Nanobody substitutions against a bacterial dehydrogenase

The target is a bacterial NAD/NADP octopine/nopaline dehydrogenase, alpha-helical domain protein, possibly just one domain of it.

Target sequence: MSSIFDMPCKSLPNYLSVTLTPSNPIFHTSRLYSIFKDWHEGITYPRNILFHEEWNNEASEIMIACDNELQSLCNKIPLDLSSVESLQDYYESHFPREMTNKIRSIKAFKGLKSPMIEIENRWIPDWNSRYFIADFNYELKVIKDISDLFAVPTPTIYMLWQWYCENTENNDSSFF

Starting binder, a 112-residue nanobody: EVQLVESGGGLVQAGGSLRLSCVASGILSDSIIMAWYRQPPGNERDWVATISSSSTFYADSVKGRFTVSRDNAKNTLYLQMNSLEPEDTATYYCWDTYRQIWGQGTLVTVSS

Numbering is sequential along each chain, with no antibody scheme. The site on the target is mostly helical. It combines an acidic stretch (Glu58, Glu61, Glu69) with a largely nonpolar surface (Tyr33, Pro153, Pro155, Met159, Trp163). Every structure and outcome here is computed, and none is measured. Each trial compares a substitution in the binder with the parent, the best design so far.

1. Does Thr97Ser disrupt the binder's association with the target? Prediction: Yes, association is disrupted. In the parent, Thr97 of CDR3 rests against target Ala65 and Glu69, while the variant cannot be placed reliably on the target. Serine keeps the hydroxyl but lacks the methyl group, which suggests that this small piece of packing matters.

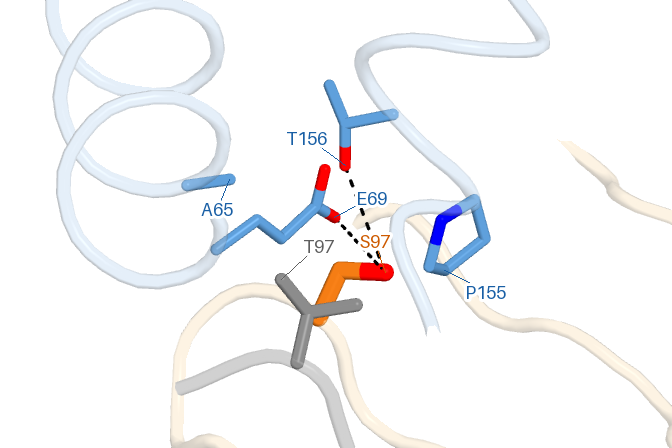
Thr97Ser beside target Ala65, Glu69, Pro155 and Thr156, with the old side chain gray, the new one orange and target residues blue. These views use one predicted model apiece and draw its polar contacts as dashes; the text follows the consensus of the predictions, so the two can differ.

2. What is your verdict on Ser55Thr: a help, a hindrance, or neither for binding? Prediction: A hindrance. Ser55 in CDR2 forms hydrogen bonds with target Tyr33, Lys37 and Glu58. With threonine, no dependable complex emerges. A hydroxyl is still available, so the added methyl may crowd this polar cluster or turn the hydroxyl away from its partners.

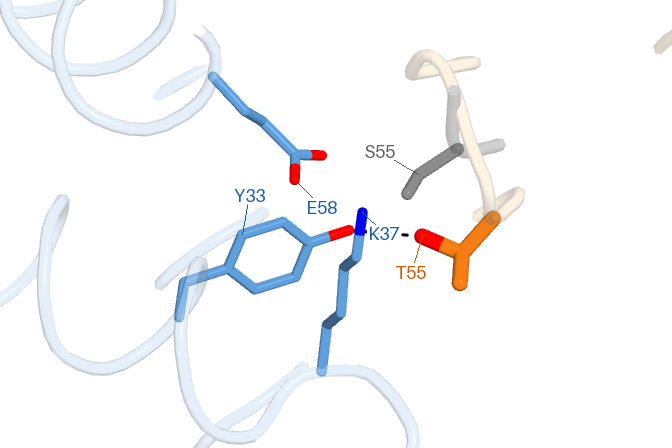
Ser55Thr with target Tyr33, Lys37 and Glu58.

3. If we swap in Asp30His, does the binder hold onto the target any differently? Prediction: Yes, its hold weakens. Asp30 in CDR1 only grazes target Glu61, and the variant's placement is uncertain. Removing a negative charge near a glutamate might seem attractive, and the contacts do not explain the loss.

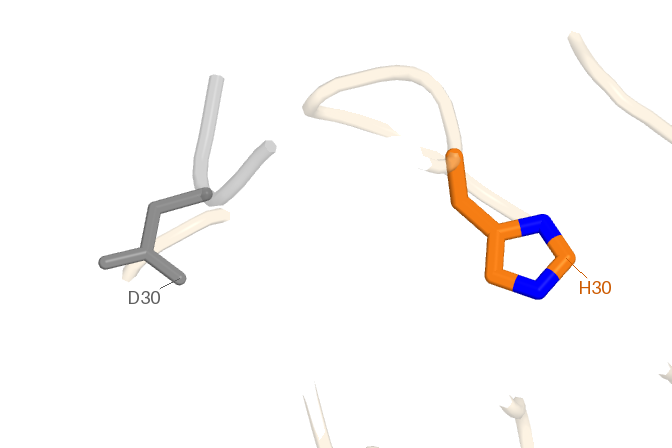
Asp30His overlaid on the parent's pose, with no target residue near enough to draw.

4. Would replacing the parent with the Tyr98Leu variant improve our binder? Prediction: No, a large setback. Tyr98 in CDR3 makes only marginal contact with target Asn68, yet the leucine variant has no convincing bound arrangement. A purely nonpolar side chain may suit this spot poorly, though so faint a contact cannot explain the size of the effect.

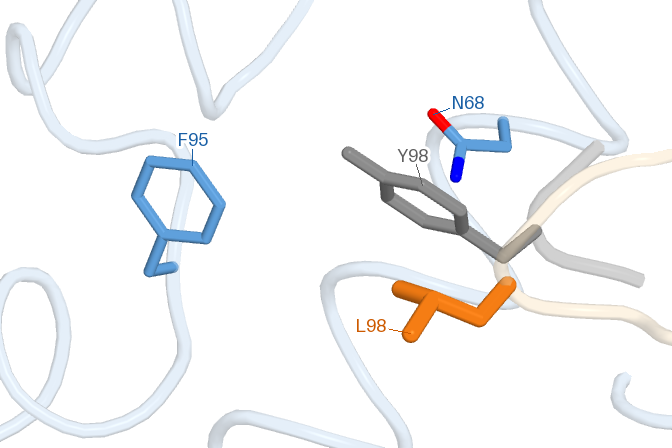
Tyr98Leu near the target's Asn68 and Phe95.

5. We need a binder at least as good as the parent. Does Tyr98Asn clear that bar? Prediction: Yes, and surpasses it. Asn98, like the tyrosine, just brushes target Asn68. The gains lie elsewhere: binder Ser53 adds a backbone hydrogen bond with target Glu61, and binder Phe57 meets target Gln162. A compact polar residue in this part of CDR3 may let the binder settle better, as leucine apparently does not. This variant becomes the parent.

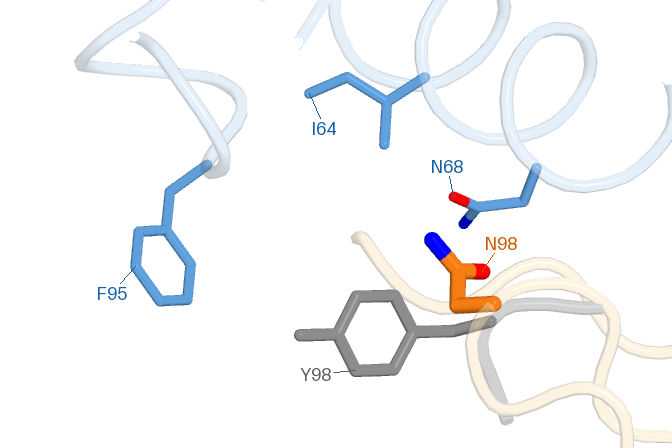
Tyr98Asn near the target's Ile64, Asn68 and Phe95.

6. Is Trp95Phe expected to strengthen or weaken binding? Prediction: It strengthens binding. Either ring at this CDR3 position lies against target Pro153 and Pro155. Around it, binder Tyr37 gains a hydrogen bond to the backbone of target Thr154, binder Thr50 packs against target Pro155, and binder Thr97 trades contact with target Ala65 for a hydrogen bond to Glu69. Target Glu61 loses its contact with binder Ile33 and the backbone bond with binder Ser53. The smaller ring plausibly allows a closer fit around the prolines. Phe95 is carried forward.

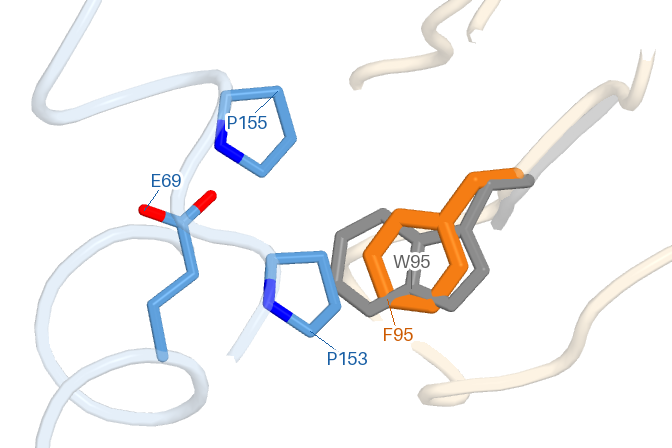
Trp95Phe with target Glu69, Pro153 and Pro155.

7. Does Ser31Asn disrupt association with the target? Prediction: Yes, severely. Ser31 in CDR1 sits against target Glu61, whereas asparagine hardly reaches it. Binder Ile33 regains contact with that glutamate, but binder Thr50 loses its packing against target Pro155. The larger side chain may shift the binder, although these modest changes account only partly for so large a loss.

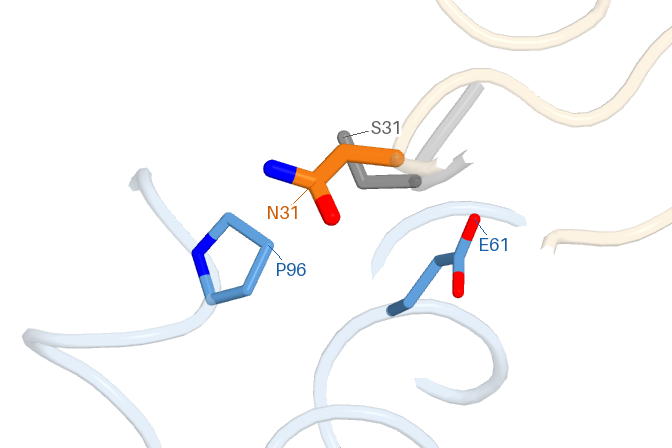
Ser31Asn beside target Glu61 and Pro96.

8. How would you judge Ser53Arg for binding: a help, a hindrance, or neither? Prediction: A help. In CDR2, the serine's hydrogen bond to target Glu61 becomes a salt bridge from arginine to the same residue. A positive charge complements this acidic helix, which probably explains the gain. Arg53 joins Asn98 and Phe95 in the parent.

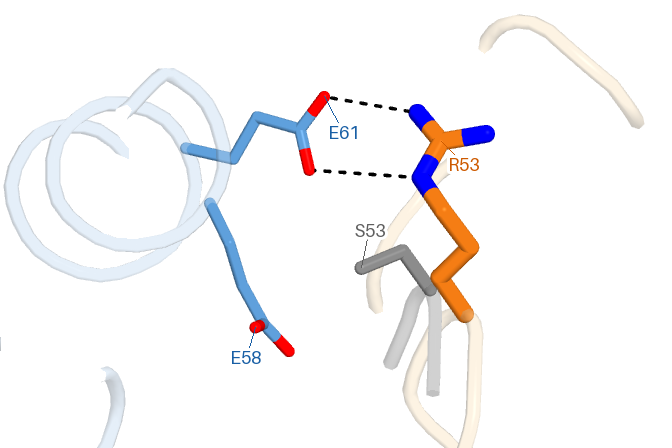
Ser53Arg with target Glu58 and Glu61.

9. If we introduce Thr97His, does the binder's grip change? Prediction: Yes, it loses much of its hold. In the current parent, Thr97 both packs against target Glu69 and hydrogen-bonds to it. Histidine leaves the complex poorly defined. Since the smaller serine also fares worse, this CDR3 position seems to favor threonine's particular combination of hydroxyl, methyl and compact shape.

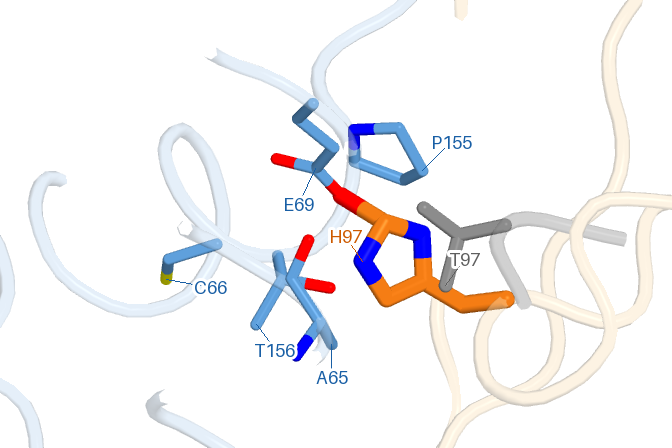
Thr97His among target Ala65, Cys66, Glu69, Pro155 and Thr156.

10. Would exchanging the parent for the Phe57Tyr variant improve binding? Prediction: No, it is a lateral change. Phe57 in CDR2 lies against target Tyr33, Met159, Gln162 and Trp163. Tyrosine adds a hydrogen bond to target Tyr33 and keeps the packing except at Gln162. The gain and loss may roughly cancel, and the parent keeps phenylalanine.

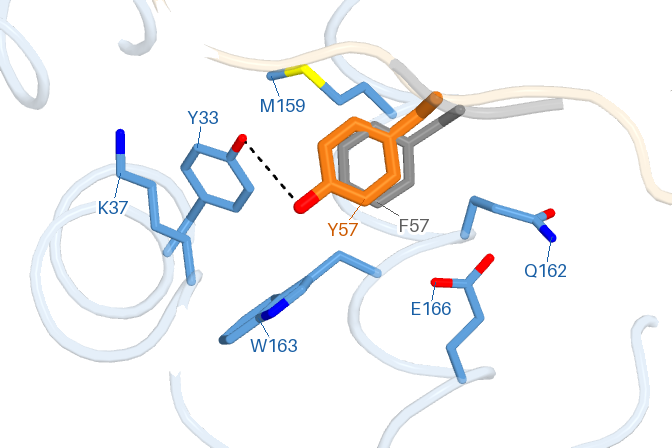
Phe57Tyr with target residues including Tyr33, Met159, Gln162 and Trp163.

11. Our binder must at least match the parent. Does Ser54Arg meet that standard? Prediction: No, it falls far short. Ser54 in CDR2 hydrogen-bonds to target Lys37, and arginine replaces that bond with a salt bridge to target Glu58. Bringing a bulky positive group near the lysine may cost more than the bridge returns. A charge has to suit its whole neighborhood.

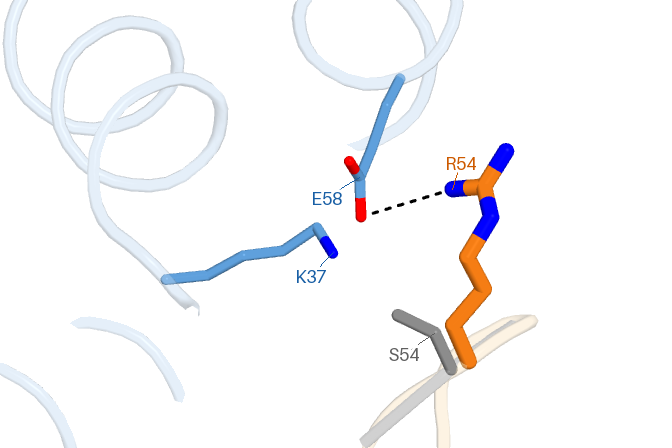
Ser54Arg with target Lys37 and Glu58.

12. Should we expect Ala35Met to strengthen or weaken binding? Prediction: It weakens binding greatly. The methyl of Ala35 in CDR1 touches target Pro155, and with methionine no trustworthy pose is found. Binder Tyr37, Trp47 and Phe95 already surround that proline, so there is probably no room for a long side chain.

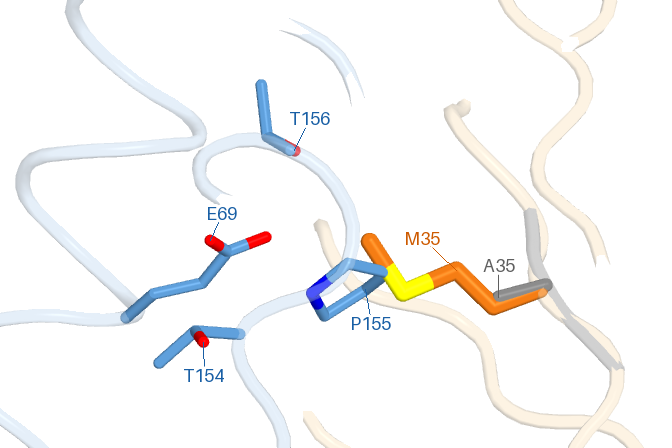
Ala35Met overlaid on the parent's pose, with target Glu69, Thr154, Pro155 and Thr156.

13. Does Ser52Ile disrupt the binder's association with the target? Prediction: Yes, badly. Ser52 in CDR2 only skims target Tyr33 and Met159. Isoleucine might look like a way to reach that nonpolar surface, but the variant cannot be positioned with confidence. Its branching next to the backbone, or its lack of a polar group, may be responsible.

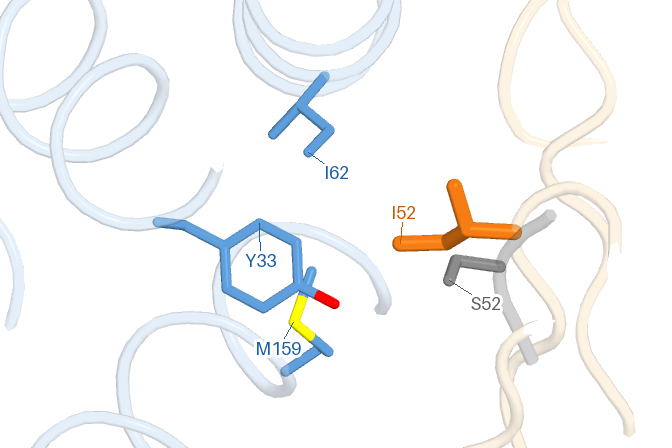
Ser52Ile near target Tyr33, Ile62 and Met159.

14. What is your verdict on Ser52His: does it help binding, hinder it, or neither? Prediction: It helps. Where serine makes scant contact, histidine packs against target Glu58 and Ile62 and hydrogen-bonds to Glu61. Binder Arg53 also gains packing against target Glu58. Size alone therefore seems not to be isoleucine's problem, since a flat, polar ring can apparently fill this space while bonding to the acidic helix. His52 is kept.

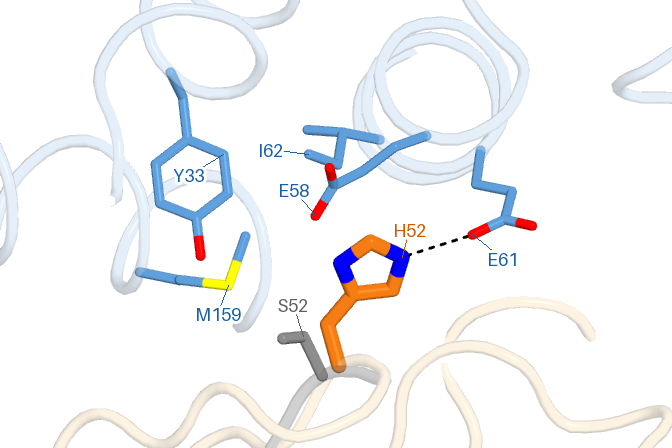
Ser52His among target Tyr33, Glu58, Glu61, Ile62 and Met159.

15. With Ile33Ser swapped in, does the binder hold on any differently? Prediction: Yes, far more weakly. Binder Ile33 in CDR1 nestles against target Ala65 and Thr156, while the serine variant has no well-defined place on the target. A short polar side chain probably leaves a gap where isoleucine supplies nonpolar packing. The parent is unchanged.

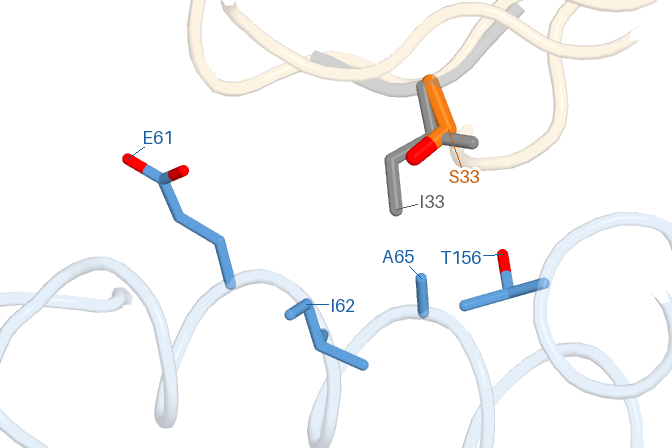
Ile33Ser overlaid on the parent's pose, with target Glu61, Ile62, Ala65 and Thr156.

The best design overall is Ser52His/Ser53Arg/Trp95Phe/Tyr98Asn. It is predicted to be far better than the starting nanobody, and its interface is modelled with confidence.

Final sequence: EVQLVESGGGLVQAGGSLRLSCVASGILSDSIIMAWYRQPPGNERDWVATIHRSSTFYADSVKGRFTVSRDNAKNTLYLQMNSLEPEDTATYYCFDTNRQIWGQGTLVTVSS

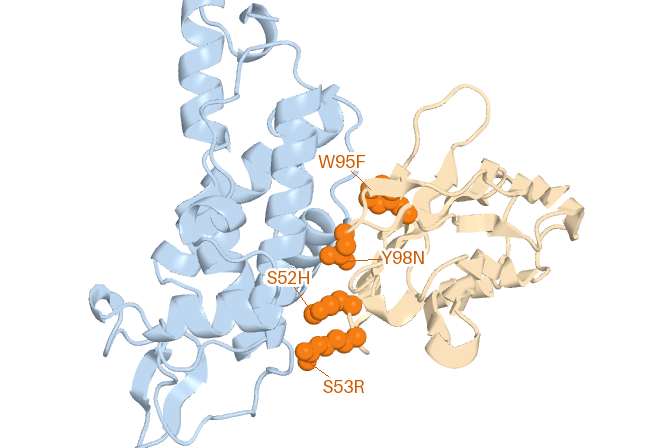
The final complex, with the target pale blue, the binder pale orange and the substituted side chains as orange spheres.

What does this target want from a binder? Around target Pro153 and Pro155, the predictions favor an aromatic cradle of binder Tyr37, Trp47, Phe95 and Trp102, with a small Ala35 and with Thr50 bonding to the target backbone. Of these positions only 35 and 95 are varied here. The predictions also favor nonpolar bulk at binder position 33 and accept either phenylalanine or tyrosine at 57, against target Tyr33, Met159 and Trp163.

Along the acidic helix, they favor binder His52 and Arg53 facing target Glu61, and binder Thr97 facing target Glu69. Serine remains preferred to the larger residues tried at binder positions 31, 54 and 55, and asparagine does best at 98.

They disfavor extra bulk at binder position 35, branched hydrocarbon side chains at 52 and 98, serine at 33, histidine at 30, and either serine or histidine at 97. Positive charge is favored only selectively: arginine is predicted to help at binder position 53 but to hurt badly at 54, beside target Lys37.